Interviewer: Let's open with an arginine. It sits on a strand of the target, a YhzD-like protein from Salibacterium, and offers a binder a long, positively charged side chain plus backbone that can hydrogen-bond. The chain shown may be one domain of the protein.

Target sequence: MNKYIYSYHIISTDEKSRFGVPASSQEEADAGIREAIADIEFTEPEDVQSITFDSVIKETDNYFECEGCT

The binder is a nanobody, numbered here straight along its chain rather than by an antibody scheme.

Starting nanobody: QVQLVESGGGLVQAGGSLRLSCAVSGRTDSVINDGWFRQAPGKEREFVAGIKLRRGSTYVADSAKGRFTISRDNAKNSVYLQMDSLKPEDTALYYCAALEETLDDSTGGPVKNLYWGQGTQVTVSS

In silico complex, binder last:
């Protein structure tokens, strides 16, 4: 799978960051990204703002998959 | 890379307690968040508890609040989930997760990466 990188802003802490999510396509990554960021930041989806697609990393450059997760 | 090994799962009666451990190895100085998630059969994975390492802030899901406590031992690079007052609905495969932040992405600046353990089974009987 490719890794799709998104920029975002956490309102409660005023932090800006980037997160890469593995997905089969950018459309699939777009659908899941808000909840994925909320999970890794330990916050609610409404606290995650300004989610913007940044870039994609090809499978051969950064292949990693979690067993037993989505 | 970052590697995670969970332990401490098992079978326990309702009202009982378990302590899960997650040993984190590899690029551990890059890890900024540690957390626990769980997945019961036929359900989606859900957040249970997490800790942000820079400030030590802890977070617990509403379903576990008041019953589960997350803690970290920085010297051992380990995170613990103390589970008290266990209920049958807590039965699930429990995963440790670690969030790494790296600085060397060619497209600019830091990027966060999520790593998972293999999971440890917790079964709560009535």
């Amino acid at each position: 799978m490719n890794k799709y990188i998104y920029s975002y802003h956490i309102i409660s802490t005023d932090e800006k960051s980037r997160f890469g999510v593995p997905a089969s396509s950018q459309e699939e990554a777009d659908a899941g990204i808000r909840e994925a960021i909320a999970d890794i930041e330990f916050t609610e989806p409404e606290d995650v703002q300004s989610i913007t697609f940044d870039s994609v990393i090809k499978e051969t450059d950064n292949y990693f998959e979690c067993e037993g997760c989505t | 890379q970052v590697q995670l090994v969970e332990s401490g799962g098992g079978l326990v009666q309702a009202g009982g307690s378990l302590r899960l451990s997650c040993a984190v190895s590899g690029r551990t100085d890059s890890v900024i968040n540690d957390g626990w998630f769980r997945q019961a059969p036929g359900k989606e994975r859900e957040f249970v508890a997490g800790i942000k390492l820079r400030r030590g802030s802890t977070y617990v899901a509403d379903s576990a609040k008041g019953r589960f406590t997350i803690s970290r031992d920085n010297a051992k690079n380990s995170v613990y989930l103390q589970m008290d007052s266990l209920k049958p609905e807590d039965t699930a495969l429990y995963y440790c997760a670690a969030l790494e932040e790296t600085l060397d992405d060619s497209t600019g600046g830091p990027v966060k990466n999520l790593y998972w353990g293999q999971g440890t089974q917790v079964t709560v009987s009535s």

How does it meet that arginine?

Designer: The arginine is Arg18, and the third binding loop, CDR3, handles it. The binder's Thr107 hydrogen-bonds to it, Val111 lies against it, and the backbones of Gly109 and Lys112 hydrogen-bond to it. Lys112 also forms a salt bridge with the target's Glu41. Nearby, Leu99 and Leu114 cover the target's Ile40. On the other side, the binder's Asn33, Phe47, Lys52 and Tyr59 gather around the target's Phe42. All of this is modelled: the structures and the binding outcomes are computed, and no measurement stands behind them.

Interviewer: The first trial is T107S, in CDR3. Serine keeps the hydroxyl and drops a methyl group. What happens?

Designer: Computed binding goes up by a large margin, so T107S becomes the incumbent. Thr107 makes one hydrogen bond to the target's Arg18. Ser107 keeps a hydrogen bond there and adds another from its own backbone. Lys112 loses its packing on the target's Ser17 in exchange. My inference is that the smaller side chain lets the loop sit closer to Arg18.

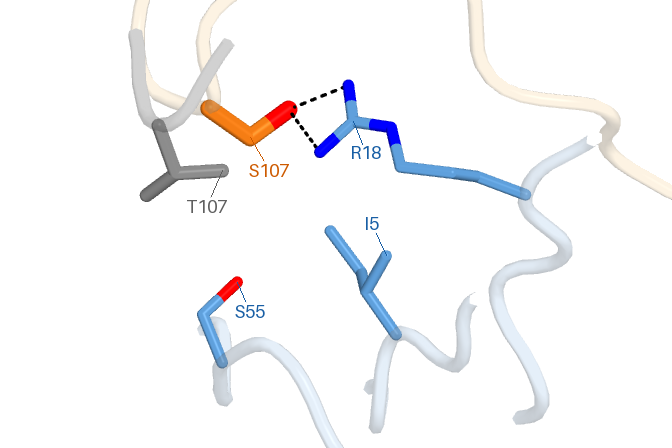
T107S, with the old side chain in gray, the new one in orange and the target's Ile5, Arg18 and Ser55 in blue. Dashes in these pictures mark polar contacts in a single prediction; a bond that most other predictions lack is treated as absent in the text.

Interviewer: Next is L114H, near the end of CDR3. Leu114 lies against the target's Phe19 and Ile40. How does histidine do there?

Designer: Far behind the incumbent in the prediction, so it is dropped. The model can't place the variant reliably, which means there are no new contacts to read. A likely reason is polarity: leucine is a good match for two greasy neighbors, and histidine is a poorer one.

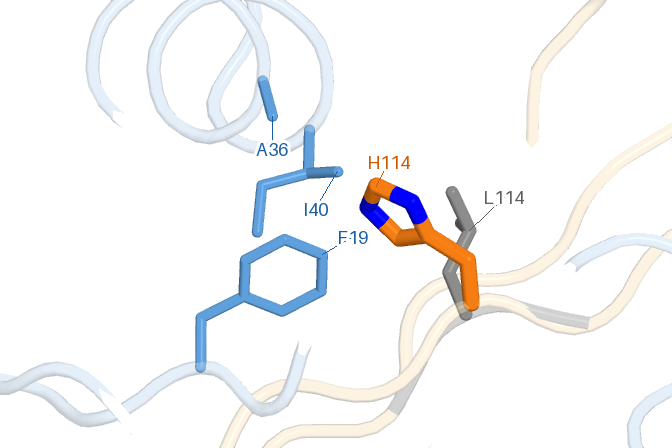
L114H laid onto the earlier design's pose, with the target's Phe19, Ala36 and Ile40.

Interviewer: Back to position 107 with S107F. It trades a small hydroxyl side chain for a large aromatic ring, right beside Arg18. An aromatic ring can sit well against an arginine, so which way does it go?

Designer: It is predicted to bind much more weakly, and the incumbent stands. Ser107 gives Arg18 two hydrogen bonds, one from its side chain and one from its backbone. Phenylalanine's side chain can't supply the first, and its bulk probably doesn't suit the spot. The predicted complex is too uncertain to show what replaces them.

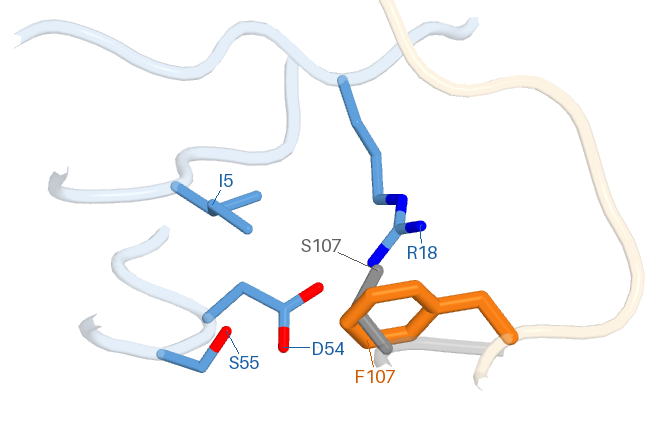
S107F laid onto the earlier design's pose, with the target's Ile5, Arg18, Asp54 and Ser55.

Interviewer: Then S107Y is a useful comparison, because tyrosine is just as bulky but carries a hydroxyl. Does that change the result?

Designer: No, computed binding again goes down sharply and the incumbent keeps its serine. Tyrosine can hydrogen-bond, yet the model finds no dependable arrangement for it either. Taken with the phenylalanine trial, this points to size as the problem, though that remains an inference.

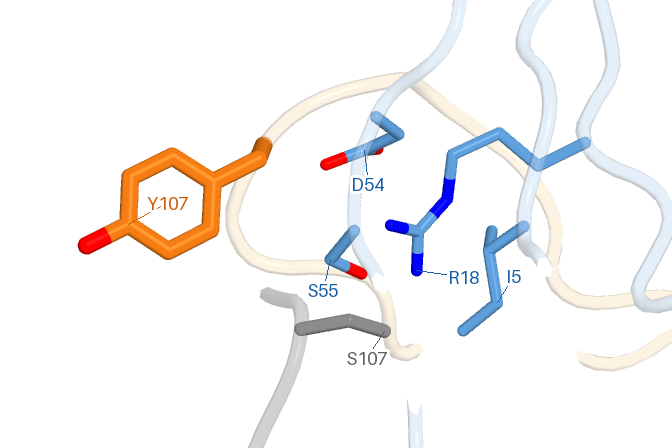
S107Y laid onto the earlier design's pose, with the target's Ile5, Arg18, Asp54 and Ser55.

Interviewer: The next trial makes two changes, R54M/E101L. Arg54 is in CDR2 and Glu101 in CDR3, and both lose their charge. What do they touch beforehand?

Designer: The pair comes out far behind, and neither change is kept. Beforehand, Arg54 has no lasting contact with the target, and Glu101 only grazes the target's Ser17. Contacts that thin don't explain so large a drop. The pose of the variant isn't trustworthy, and the trial can't say which change does the harm.

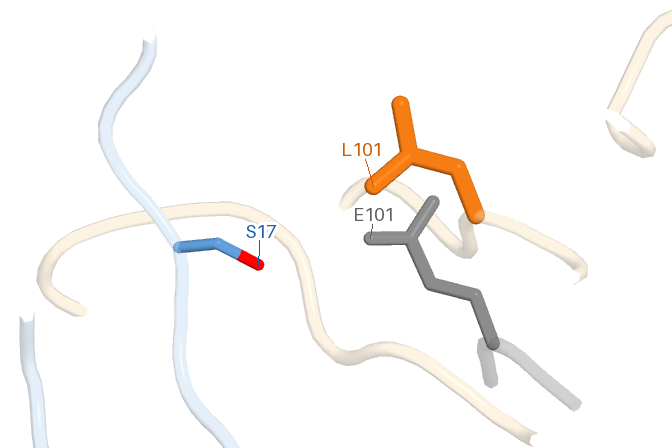
E101L, with the target's Ser17.

Interviewer: Another pair in CDR3 follows, L99R/V111P. Leu99 lies on the target's Ile40 and Val111 on Arg18. What does the prediction say?

Designer: Much weaker binding, so the incumbent is unchanged. Arginine puts a positive charge where leucine meets a greasy isoleucine, while proline stiffens the backbone at 111. Either could plausibly hurt, but the changes arrive together and can't be separated. No reliable placement comes out of the model.

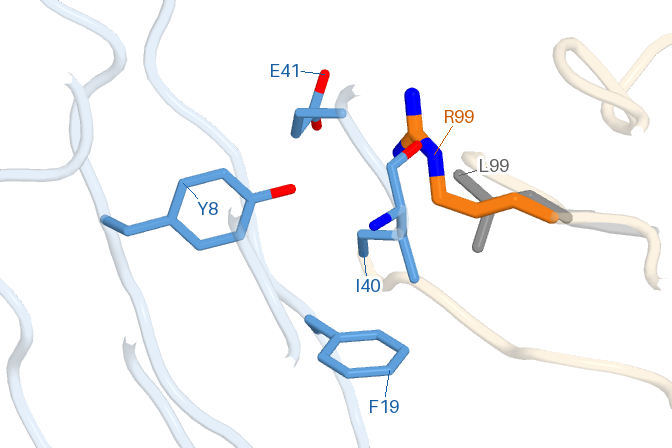
L99R laid onto the earlier design's pose, with the target's Tyr8, Phe19, Ile40 and Glu41.

Interviewer: Now CDR2, with K52W. Lys52 packs against the target's Phe42, so this puts an aromatic ring next to another one. Does it pay off?

Designer: It doesn't: computed binding falls a long way, and Lys52 stays. Tryptophan looks attractive beside a phenylalanine, but the model can't settle on how it would sit. One possible reason is the lost positive charge, since the acidic Glu41 is right next to Phe42 on the target.

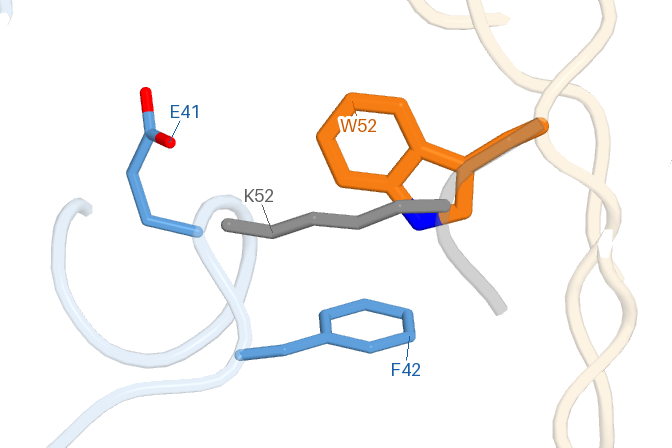
K52W, with the target's Glu41 and Phe42.

Interviewer: K52L tests the same position with a smaller greasy side chain. Is that any easier to accommodate?

Designer: Not according to the prediction, which again puts the variant far behind the incumbent. Leucine is much less bulky than tryptophan, so size alone is a poor explanation for both results. What the two share is the missing charge, which fits the same tentative reading. Here too, the modelled pose is too unsure to give contacts.

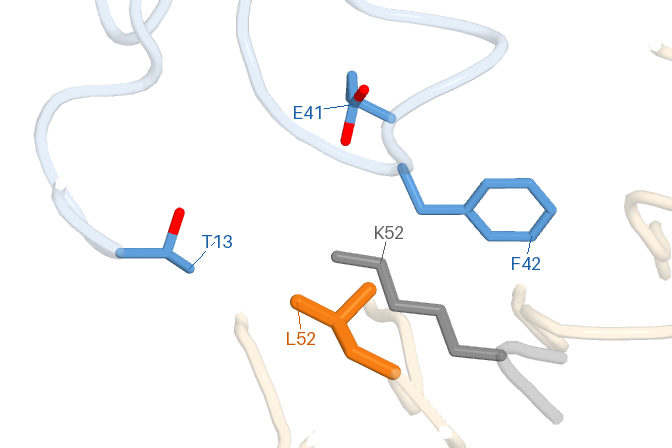
K52L, with the target's Thr13, Glu41 and Phe42.

Interviewer: Y59E/K112S comes next. Tyr59, in CDR2, packs on Phe42. What is Lys112 doing in the incumbent by now?

Designer: This pair is predicted to bind far more weakly, so both original residues remain. In the incumbent, Lys112 hydrogen-bonds to the target's Ser17, pairs backbone to backbone with Arg18 and Gly20, lies on Phe19 and forms a salt bridge with Glu41. Serine is too short and uncharged to keep that salt bridge, and glutamate is a poor substitute for an aromatic ring on Phe42. How the loss divides between them is unknown, and the model gives no firm pose.

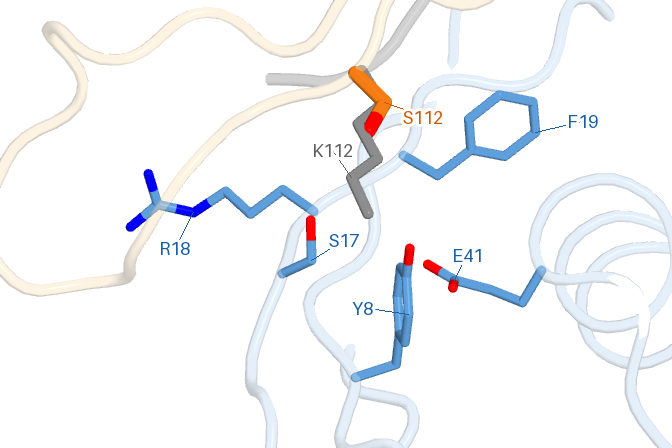
K112S, with the target's Tyr8, Ser17, Arg18, Phe19 and Glu41.

Interviewer: E101R revisits Glu101 on its own, this time reversing its charge. Given how lightly it touches Ser17, does it matter?

Designer: It matters a great deal in the computation: binding goes down sharply and Glu101 is retained. The contacts don't say why, because the glancing touch on Ser17 is all there is to lose. The variant also lacks a believable placement, so I would leave the cause open.

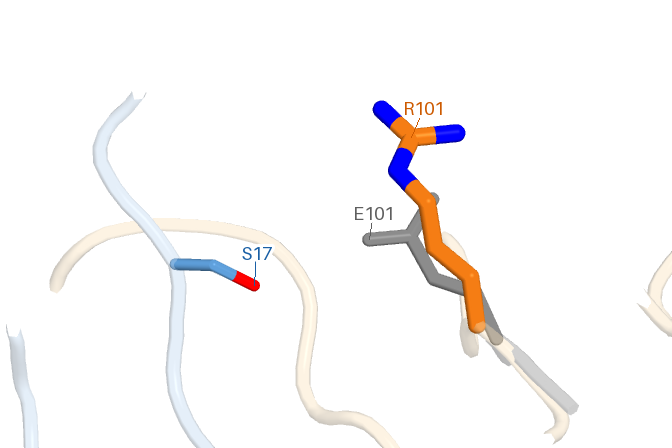
E101R, with the target's Ser17.

Interviewer: Next, N33L/D104F. Asn33 is in CDR1, and Asp104 is in CDR3. What does each contribute beforehand?

Designer: The double variant lands far behind, and the incumbent holds. Asn33's side chain hydrogen-bonds to the backbone of the target's Ile40 and also packs on Phe42. Asp104 has no steady contact at this stage. Leucine can't make Asn33's hydrogen bond, which may account for part of the drop, but the trial doesn't isolate it. No variant contacts can be trusted.

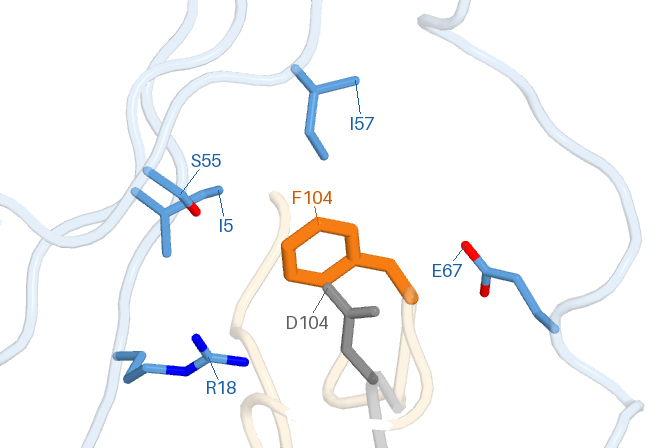
D104F, with the target's Ile5, Arg18, Ser55, Ile57 and Glu67.

Interviewer: I51L/K112Y pairs a mild swap in CDR2 with a major one in CDR3. Ile51 just brushes Phe42. How does losing the lysine play out this time?

Designer: Computed binding stays about level, so there is no reason to replace the incumbent. The binder takes up a different pose. Leu51 has no steady contact, while Tyr112 packs on the target's Phe19 and Ile40 in place of lysine's hydrogen bonds and salt bridge. Perhaps the greasy contact of the ring offsets the lost polar ones. With the pose changed, that is only a guess.

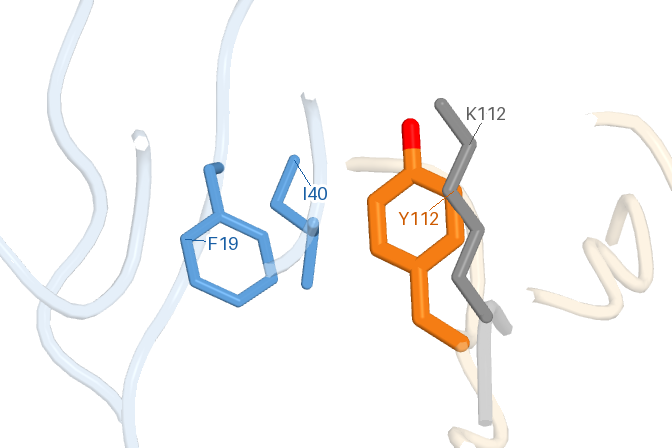
K112Y, with the old binder laid onto the new pose and the target's Phe19 and Ile40.

Interviewer: S57T/G109R also spans two loops. Ser57 in CDR2 touches nothing steadily. Gly109 in CDR3 meets Arg18 through its backbone, and now it becomes an arginine beside an arginine. Repulsion, or something else?

Designer: It comes out ahead, and S57T/G109R becomes the new incumbent. Arg109 does sit close to the like-charged Arg18, but it also forms a salt bridge with the target's Asp54, packs on Arg18 and keeps the backbone hydrogen bond. Elsewhere, the binder's Asp104 gains a salt bridge with Arg18, and Val111 reaches Ile5. The opposite charges probably outweigh the repulsion. Thr57 still makes no steady contact, but no trial tests either change alone.

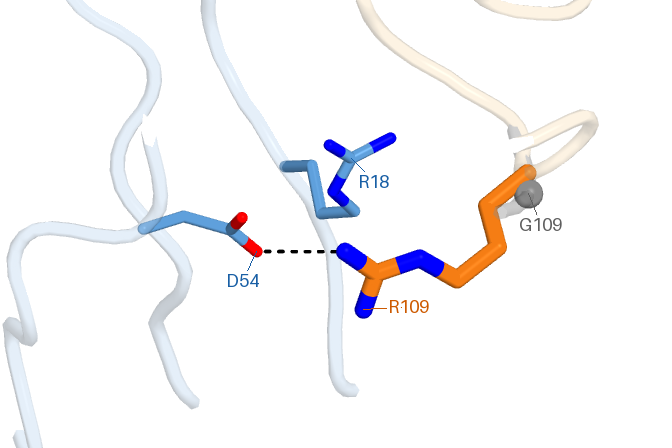
G109R, with the target's Arg18 and Asp54.

Interviewer: Val111 now packs on Ile5, Arg18 and Phe19 of the target. V111L makes it slightly larger. Better or worse?

Designer: Neither, really: the prediction is a near tie, and the incumbent stays. Leu111 still packs on Ile5 and Arg18, and Pro110 gains contact with Ser17. Against that, Arg109 loses its backbone hydrogen bond to Arg18, and Lys112 loses its contacts with Ser17 and Phe19. Leucine is greasy like valine, which may be why the exchange roughly balances.

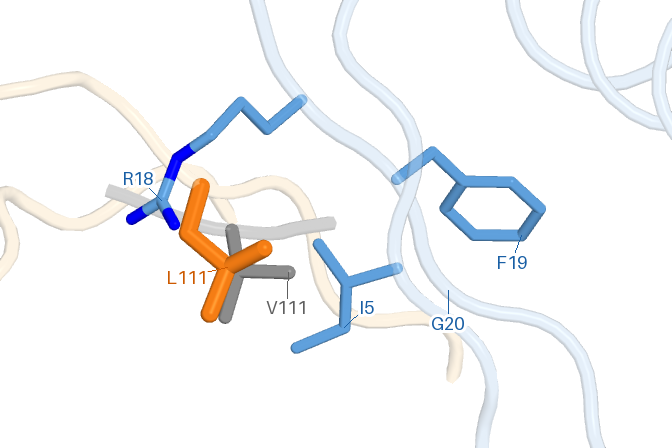
V111L, with the target's Ile5, Arg18, Phe19 and Gly20.

Interviewer: V111S goes the other way, to something small and polar. Does the position tolerate it?

Designer: Poorly: it is predicted to bind much more weakly, and Val111 remains. Ser111 only skims Ser17 and Arg18, and the pose shifts. The backbone hydrogen bonds from Arg109 and Pro110 to Arg18 disappear, as does Lys112's packing on Phe19. Serine presumably offers too little greasy surface to hold this part of the loop.

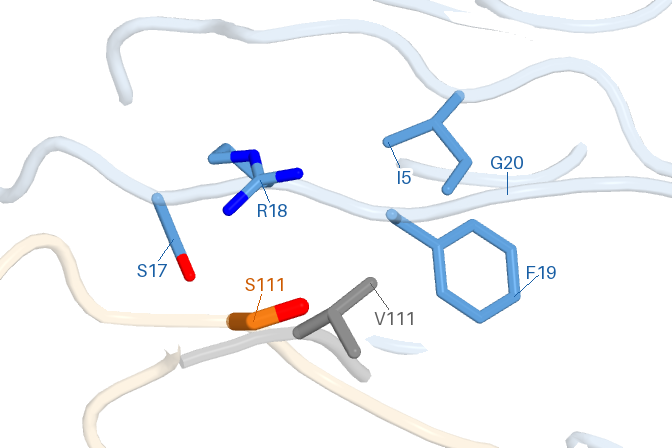
V111S, with the target's Ile5, Ser17, Arg18, Phe19 and Gly20.

Interviewer: D34F/K52M returns to the Phe42 side. Asp34, in CDR1, scarcely reaches Phe42, and methionine is long and flexible like lysine but uncharged. Does the pair hold up?

Designer: Computed binding goes down, plainly though not as severely as with tryptophan or leucine at 52, and the incumbent is kept. Phe34 makes the same faint contact as Asp34, and Met52 still packs on Phe42. The listed contacts therefore don't explain the loss. The missing lysine charge is a candidate, but the two changes can't be told apart.

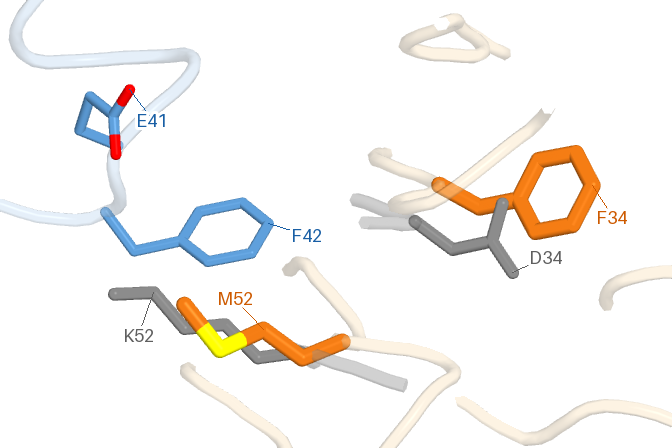
K52M and D34F, with the target's Glu41 and Phe42.

Interviewer: So which design is the overall best?

Designer: The incumbent carrying T107S and S57T/G109R, which is predicted to bind far more tightly than the starting nanobody.

Final nanobody: QVQLVESGGGLVQAGGSLRLSCAVSGRTDSVINDGWFRQAPGKEREFVAGIKLRRGTTYVADSAKGRFTISRDNAKNSVYLQMDSLKPEDTALYYCAALEETLDDSSGRPVKNLYWGQGTQVTVSS

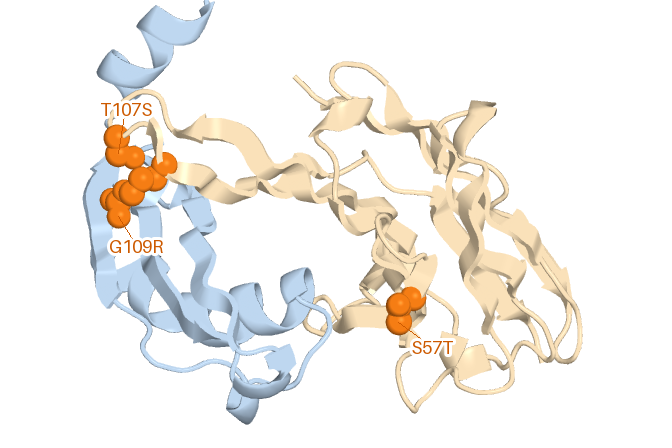
The whole final complex, with the target in pale blue, the binder in pale orange and the side chains that differ from the start as orange spheres.

Interviewer: What does this target want from a binder, then?

Designer: The predictions favor a CDR3 that follows the strand around Arg18 closely. Position 107 wants a small hydroxyl side chain: serine does better than threonine, and the bulky aromatics do badly. Position 111 wants a greasy side chain of modest size, with valine and leucine about equal and serine poor. At 109, arginine looks favorable because it can reach Asp54, although its gain arrives together with S57T.

Leu114 should stay greasy against Phe19 and Ile40, and histidine is one to avoid. Leu99 probably wants the same, but its only trial also changes Val111. Lys112 makes many contacts, yet tyrosine roughly holds level in a different pose, so lysine isn't the only option there.

Around Phe42, keep Lys52: every uncharged replacement tried falls behind, though methionine is tested only alongside D34F. Asn33 and Tyr59 look worth keeping for their contacts, but their changes are never tested alone. Finally, leave Glu101 in place. Reversing its charge is predicted to be very costly, and the contacts don't reveal why.